# Shaping an antibody against a helix of ribosomal protein bS16

An arginine stands at the end of a helix in small ribosomal subunit protein bS16, from the Parcubacteria group, just before a glycine opens a loop. Its long, positively charged side chain follows a stretch of mixed charged, aromatic and aliphatic residues.

The target sequence: MLKIRFQRVGRKNQPHFRLVLTESTSSAKKKAKEILGFYDPVKKTSNVDPDRVKYWIDRGAQPSSTAHNFLVTKKVIEAKKIPVHKKAKPKEQVSTHNPQAAQPATPSPTA

The starting antibody Fv: VH: QVQLQQSGDDLVKPGASVKLSCKASGYTLTSNASDWIKQRPGQGLEWIGRIGPYYDYKYYNEIFKGKATLTVDISSSTAYIQLSSLSSEDSAVYFCARFTSARDPKIYWGQGTSVTVSS VL: DIQMTQSPASLSASVGETVTITCRTSGDDKIEQAWYQQKQGKSPQLLVYNADNLSDGVPSRFSGSGSVTQYTLKISSLQPEDFGNYYCQHESPKPDTFGGGTKVEIK

This is the structural model for those sequences.
């Protein structure tokens, strides 16, 4: 199964992410089959090739929840965002969804 | 194994509508796009449109806008094409198709449905 | 819309001959390209995907080549089962197109 997910690249102190096409059984260290975009959280910049992403989605590639939401934000796909829940669930269900208060650590978008 | 089973052939009157079905087995409609192709007797293949795995996302060949409407029923794994305001030009074989592979795309074709528009 | 021009529209050839079919697009360099074979009364079958990759089970006498706006299907040493219709296709999230087809007949 093909997946579209973020892959962390660069040095330990300079996180950089690529949006990549990979096999579902591939390790995160293994070379991506195709690079579809990038995200720089320091500069708050990103880019994506919408034609290549749509091509692979039509052929059965599955975006991760983080990749899906990024693609919705970039208007590459028209869909509802997938709710991302932090580990610590608020005790009062309707009062607040504060990711900083509810979860001390967030999973990397490059799983 | 992926199989695409299309509905039976149809004989229809001019001005009517027809709805053709394409039932998938071995895959769900949410994993792949579904394509529809028209072929008139003795003529080539003409791409009608695609309905993507996000079922609200549809692509139409411009000449089929207003003629064709693509839908899916995820619970039955069935894709549909509705053809409206039928005329003799709509008499053709209609195929459904889909891709299923990562780096060796295998397109699966249904057997085709013949639509005949008679006066 | 992307235009596809396939040539020739028909050809006659003998068993054992080599034939070449050409497909030209109006130009979009992000198009995936494929070739199909269709026998009369049957659904099309994929021969070549991504310009030059043979589909599983396709004999090695078939080969695809080309890039960007011009693509070629070559059939070496034609066999009796190779007579029929051939179509090029460009696949993308943009509207797909098929070539007009090439009929390969026995000479």
């Amino acid at each position: 199964m093909l997946k579209i997910r973020f892959q962390r690249v660069g040095r330990k102190n300079q996180p950089h992410f690529r949006l990549v096409l990979t096999e579902s059984t591939s390790s995160a260290k293994k070379k991506a089959k195709e690079i579809l975009g990038f995200y720089d959280p320091v500069k708050k910049t990103s880019n994506v090739d919408p034609d290549r992403v749509k091509y692979w989605i039509d052929r059965g590639a599955q975006p991760s929840s983080t990749a899906h939401n990024f693609l919705v934000t970039k208007k590459v796909i028209e869909a509802k965002k997938i709710p991302v829940h932090k580990k610590a669930k608020p005790k009062e269900q309707v009062s607040t969804h504060n990711p900083q208060a509810a979860q001390p650590a967030t999973p990397s978008p490059t799983a | 194994q992926v199989q695409l089973q299309q509905s039976g052939d149809d004989l229809v009157k001019p001005g009517a509508s027809v709805k053709l079905s394409c039932k998938a087995s071995g895959y769900t409609l949410t994993s792949n796009a579904s394509d529809w192709i028209k072929q008139r007797p003795g003529q080539g293949l003409e791409w009608i449109g695609r309905i993507g795995p996000y079922y609200d996302y549809k692509y139409y060949n411009e000449i089929f806008k207003g003629k064709a409407t693509l839908t899916v029923d995820i619970s039955s794994s069935t894709a549909y094409i509705q053809l409206s305001s039928l005329s003799s030009e709509d008499s053709a074989v209609y195929f459904c198709a889909r891709f299923t592979s990562a780096r060796d795309p295998k397109i699966y074709w249904g057997q085709g449905t013949s639509v005949t528009v008679s006066s | 819309d992307i235009q596809m021009t396939q040539s020739p529209a028909s050809l006659s050839a003998s068993v054992g001959e080599t034939v070449t079919i050409t497909c030209r697009t109006s130009g979009d360099d992000k198009i995936e390209q494929a070739w199909y074979q269709q026998k009369q009364g049957k659904s099309p079958q994929l021969l070549v995907y991504n310009a030059d990759n043979l589909s599983d089970g396709v004999p090695s006498r078939f080969s695809g080549s080309g890039s960007v706006t011009q693509y070629t299907l070559k059939i070496s040493s034609l066999q009796p089962e190779d007579f029929g219709n051939y179509y090029c296709q460009h696949e993308s999230p943009k509207p797909d197109t098929f070539g007009g087809g090439t009929k390969v007949e026995i000479k």

Structures and binding changes alike came from a computational model scoring predicted interfaces, not from measurement. Residues are numbered sequentially along each chain, without an antibody numbering scheme. Each design was built on and compared with the best so far, the incumbent.

## CDR-H2 and the flanks of the helix

The first design, heavy-chain Tyr57Trp/Phe99Val, was superior by the score. The starting antibody had no reliable placement, but now Trp57 lay against target Lys54, Ile57 and Ile77, and Val99 against target Arg59. A broad indole plausibly suited those aliphatic surfaces, although either mutation could have been responsible. Both were kept.

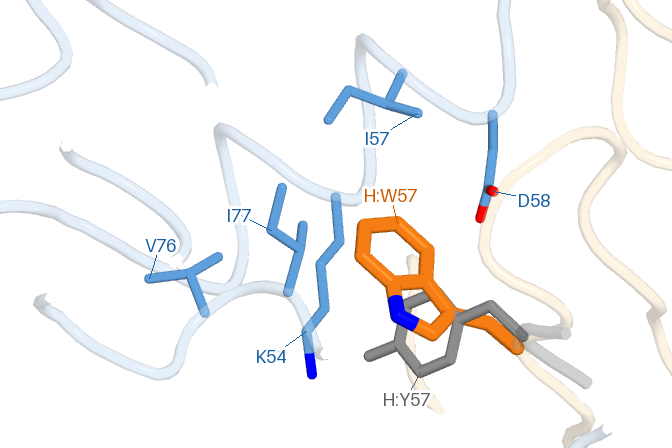
Heavy-chain Tyr57Trp near target Lys54, Ile57 and Ile77, with the old side chain gray, the new one orange and target residues blue. These views use one predicted model apiece and draw its polar contacts as dashes; some don't hold up in repeat predictions, and the text doesn't count them.

With light-chain Glu32Ser/Glu91Arg, the modelled interface deteriorated sharply and the placement became uncertain. Glu32 had formed a salt bridge with target Arg52 and rested against target Tyr55, while Glu91 had paired with target Arg59. Putting an arginine opposite another arginine was a likely problem.

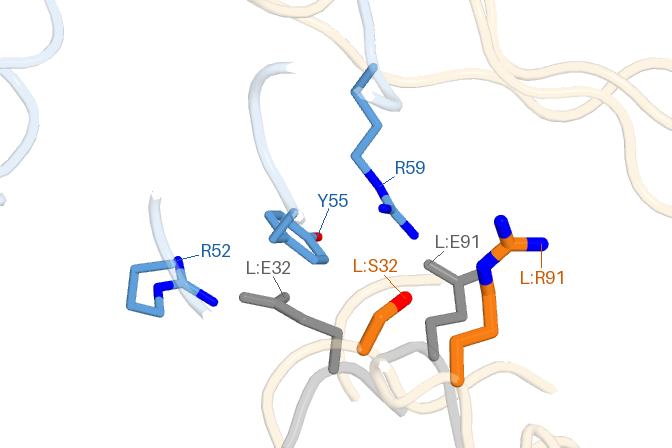
Light-chain Glu32Ser/Glu91Arg with target Arg52, Tyr55 and Arg59.

Heavy-chain Gly52Tyr/Trp57Tyr was far inferior by the score, with no dependable pose. Gly52 had only grazed target Asp58, and a ring may not have fitted there. The design also surrendered the tryptophan that covered target Lys54, Ile57 and Ile77.

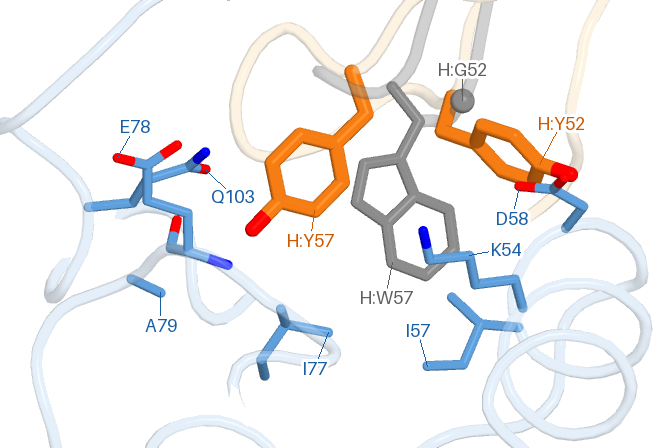
Heavy-chain Gly52Tyr/Trp57Tyr with target Lys54, Ile57, Asp58 and Ile77.

Heavy-chain Asp56Lys/light-chain Glu32Thr left the score essentially level, and the incumbent stayed. Neither residue at heavy-chain 56 engaged the target consistently. Thr32 gave up the salt bridge to target Arg52 and merely brushed target Tyr55. That bridge therefore seemed dispensable, pointing to Glu91Arg as the likelier cause of the earlier light-chain loss.

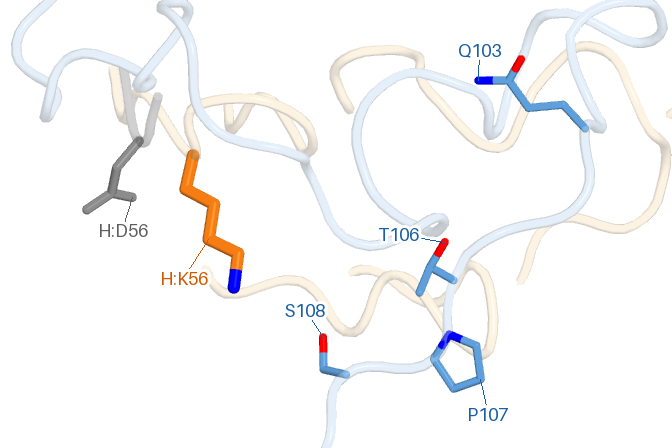
Heavy-chain Asp56Lys with target Gln103, Thr106, Pro107 and Ser108.

## Around the target's aspartates

The modelled interface improved with heavy-chain Gly52Asn/Asp104Glu/light-chain Lys94Arg, and all were carried forward. In a shifted pose, Asn52 hydrogen-bonded to target Asp58, which glycine had scarcely reached. Arg94 turned lysine's glancing contact with target Asp51 into a salt bridge, while heavy-chain 104 still had no stable partner. Both new bonds offered donors to a carboxylate, but their contributions could not be separated.

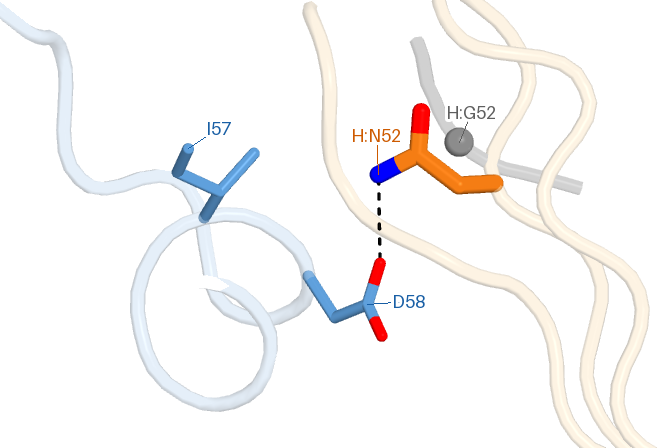
Heavy-chain Gly52Asn with target Ile57 and Asp58.

Heavy-chain Ala33Gly/Ala102Asp proved inferior by the score. Gly33 retained the backbone hydrogen bond to target Asp58 but lacked the methyl group that had nestled against it. Position 102 traded a faint contact with target Leu2 for one with Met1. The pose moved, and heavy-chain Tyr59 lost its hydrogen bond to Asp58, suggesting a looser fit around that residue.

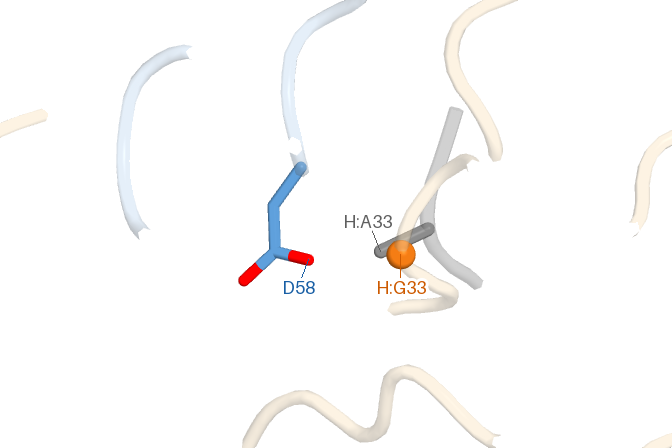
Heavy-chain Ala33Gly with target Asp58.

Heavy-chain Asn52Tyr/Thr100Asp made the modelled interface deteriorate severely, leaving no trustworthy pose. It removed the asparagine bonded to target Asp58 and put a charge where threonine had skimmed target Arg59. Tyrosine at 52 had again accompanied a collapse, consistent with limited room, though it was never tested alone.

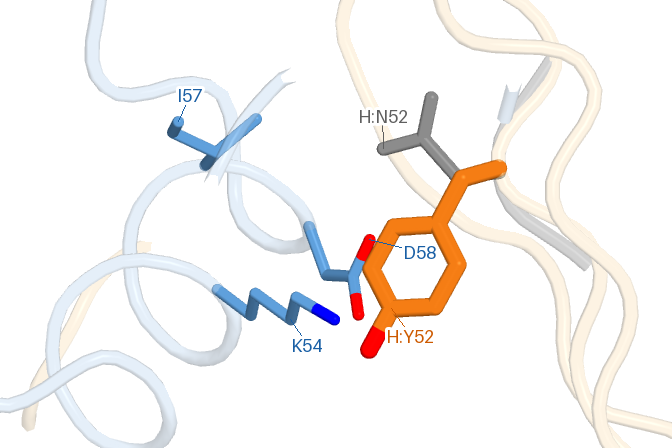
Heavy-chain Asn52Tyr with target Lys54, Ile57 and Asp58.

## The target's isoleucines and the edges of the site

Heavy-chain Tyr55Ile/Trp57Ile came out far inferior by the score. Both rings had leaned on target Ile57 and Ile77, with the tryptophan also reaching target Lys54. Without them, the model could not place the antibody confidently. Hydrophobicity alone was apparently insufficient, perhaps because isoleucine lacks a ring's reach and flat face.

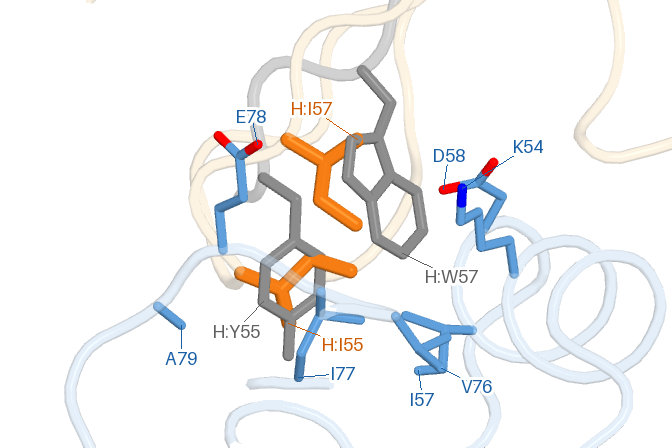
Heavy-chain Tyr55Ile/Trp57Ile with target Lys54, Ile57, Val76 and Ile77.

Under heavy-chain Ser31Met/light-chain Pro93Trp, the modelled interface deteriorated. Met31 made only marginal contact with target Ile57 and Asp58, much as serine had with Ile57 and Gly60. Trp93 sat against target Asp51, as proline had. The added bulk gained little, and light-chain Glu32 lost its packing against target Arg52.

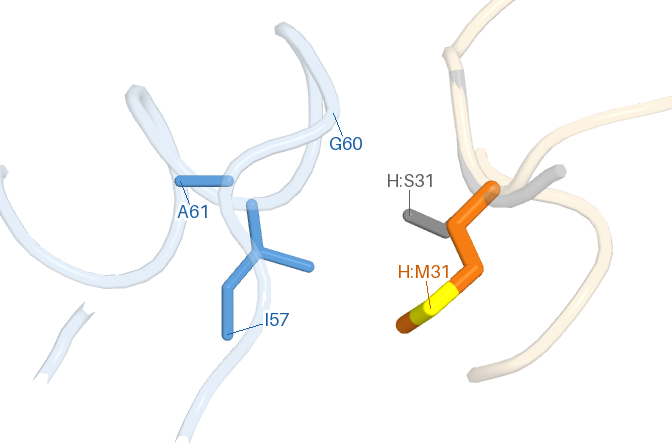
Heavy-chain Ser31Met with target Ile57, Gly60 and Ala61.

## CDR-H3, CDR-L3 and the end of the helix

Heavy-chain Ser101Lys/Ala102Asp was superior by the score and became the incumbent. Serine had rested against target Gly60. Lysine instead hydrogen-bonded to target Tyr55, lay along Trp56 and Arg59, and made a backbone hydrogen bond with Arg59, a role suited to its long hydrocarbon stem and polar tip. Asp102 bonded to the backbone of target Met1, where alanine had only brushed Leu2.

As the pose shifted, heavy-chain Asp35 and light-chain Asp96 gained salt bridges to target Arg59. Since Ala102Asp had also appeared in an inferior design, the lysine looked important, though it was not isolated.

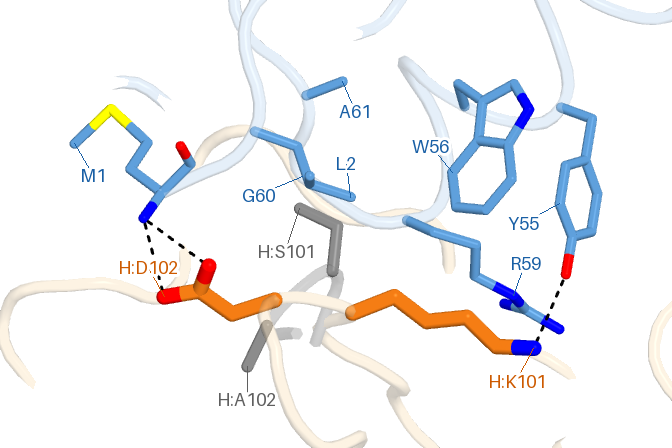
Heavy-chain Ser101Lys/Ala102Asp with target Met1, Tyr55, Trp56 and Arg59.

The modelled interface held steady with heavy-chain Asn32Val/light-chain Glu91Asp/Ser92Gly, which was not adopted. Asp91 preserved the salt bridge to target Arg59 but lost glutamate's hydrogen bond and packing with target Tyr55. Light-chain Pro93 settled against that ring, possibly compensating. The other mutated positions touched the target only lightly, before and after.

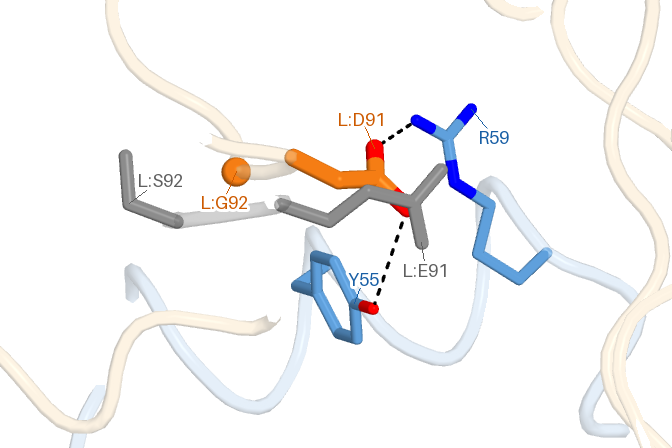
Light-chain Glu91Asp/Ser92Gly with target Tyr55 and Arg59.

Light-chain Ser92Gly/Asp96Leu was markedly inferior by the score. Gly92 lost serine's faint contact with target Tyr55, and leucine could not replace Asp96's salt bridge to target Arg59. Heavy-chain Asp35 and Lys101 also lost their bonds to that arginine, despite gains elsewhere. Gly92 had just been tolerated, making the missing carboxylate the stronger suspect.

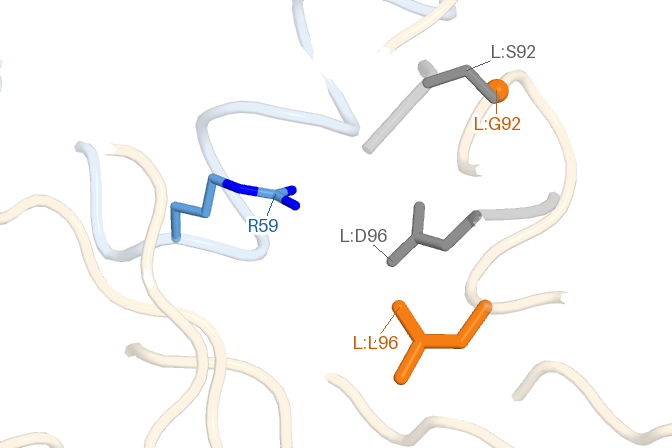
Light-chain Ser92Gly/Asp96Leu with target Arg59.

## CDR-H1, CDR-L1 and their neighbours

The modelled interface deteriorated greatly with heavy-chain Ala33Val/Trp57Gly. Val33 still pressed against target Asp58 but lost the backbone hydrogen bond, while Gly57 abandoned all of the tryptophan's packing. In the altered pose, heavy-chain Lys101 let go of target Tyr55 and Trp56. New contacts from heavy-chain Arg50 and Tyr54 evidently did not compensate.

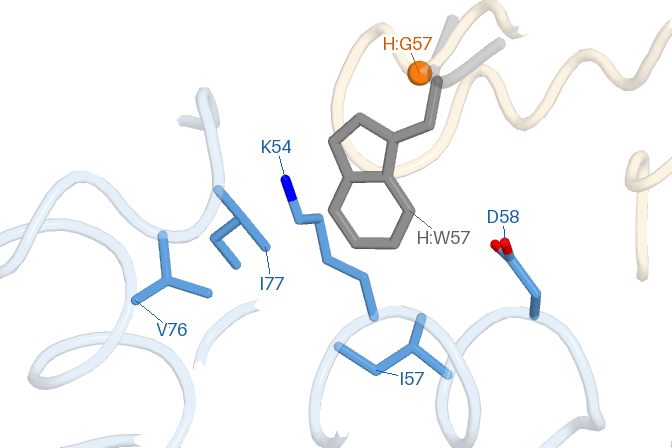
Heavy-chain Trp57Gly with target Lys54, Ile57, Asp58 and Ile77.

Heavy-chain Ala33Gly/light-chain Glu32Ser was also far inferior by the score. Ser32 gained a hydrogen bond and packing with target Tyr55, which glutamate had only grazed in the incumbent. However, Gly33 again lost alanine's packing against target Asp58. The pose shifted, and heavy-chain Lys101 lost its hydrogen bonds and its contact with target Trp56, which may have outweighed the local gain.

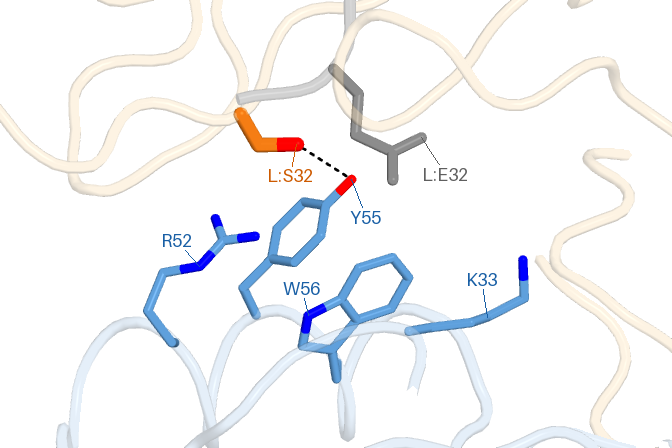
Light-chain Glu32Ser with target Arg52, Tyr55 and Trp56.

With heavy-chain Leu29Phe/light-chain Asp29Thr, the modelled interface improved, and both mutations were retained. Neither position contacted the target consistently, before or after. Heavy-chain Ser31 gained a backbone hydrogen bond to target Gly60, yet heavy-chain Asp35 and Lys101 and light-chain Glu91 lost bonds to target Arg59. The contacts did not explain the gain, though an indirect effect on loop shape was possible.

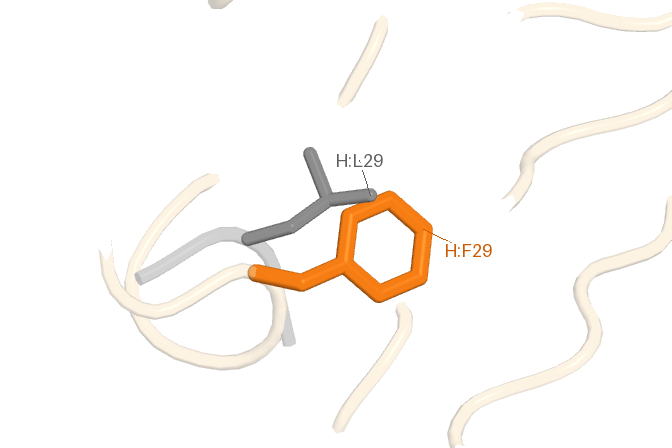
Heavy-chain Leu29Phe, with no target residue close enough to be drawn.

Heavy-chain Asn32Val/light-chain Ser92Gly was comparable by the score, so the incumbent remained. Val32 lost asparagine's hydrogen bond to the backbone of target Arg59, and Gly92 had less contact with target Tyr55. The pose moved and broke the bond to target Gly60, but salt bridges from heavy-chain Asp35 to target Arg59 and heavy-chain Arg50 to target Asp58 may have balanced the losses.

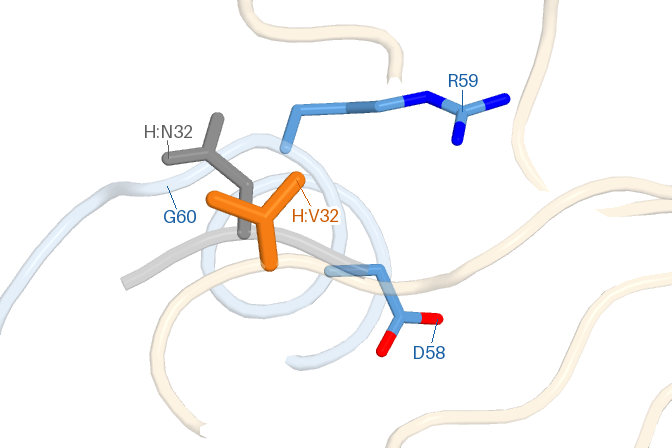
Heavy-chain Asn32Val with target Asp58, Arg59 and Gly60.

## The whole interface

The best design overall carried heavy-chain Leu29Phe/Gly52Asn/Tyr57Trp/Phe99Val/Ser101Lys/Ala102Asp/Asp104Glu and light-chain Asp29Thr/Lys94Arg. It was far superior to the start by the score, although its predicted interface was only moderately confident.

Its sequence: VH: QVQLQQSGDDLVKPGASVKLSCKASGYTFTSNASDWIKQRPGQGLEWIGRINPYYDWKYYNEIFKGKATLTVDISSSTAYIQLSSLSSEDSAVYFCARVTKDREPKIYWGQGTSVTVSS VL: DIQMTQSPASLSASVGETVTITCRTSGDTKIEQAWYQQKQGKSPQLLVYNADNLSDGVPSRFSGSGSVTQYTLKISSLQPEDFGNYYCQHESPRPDTFGGGTKVEIK

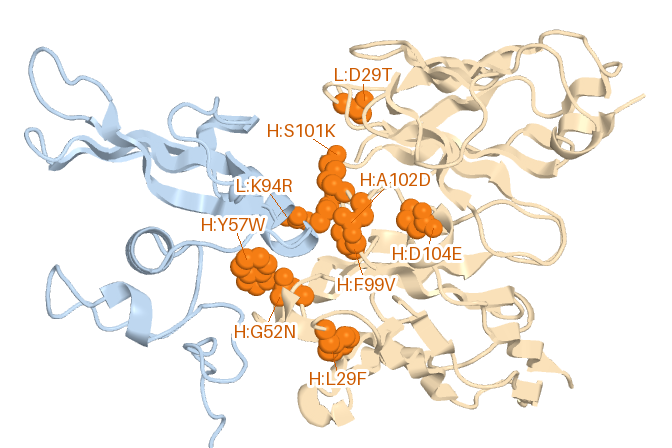
The final complex, with the target pale blue, the binder pale orange and side chains that differ from the start as orange spheres.

The predictions favored a binder that surrounded the end of the target helix. Target Lys54, Ile57 and Ile77 were best covered by aromatic rings, from heavy-chain Tyr55 and Trp57. Target Asp58 suited compact partners: heavy-chain Asn52 as a hydrogen-bond donor, and Ala33 with its methyl group and backbone, beside further hydrogen bonds from CDR-H1 to the target backbone at Arg59 and Gly60.

For target Arg59, the predictions favored a carboxylate at light-chain 96, with heavy-chain Val99 alongside. Heavy-chain Lys101 supplied a long side chain across target Tyr55, Trp56 and Arg59, and light-chain 91 accepted either acid.

The changes to avoid, all tested only in combination, were tyrosine at heavy-chain 52, glycine or valine at heavy-chain 33, loss of the rings at heavy-chain 55 and 57, and replacement of the light-chain acids at 91 and 96 with a positive or hydrophobic side chain.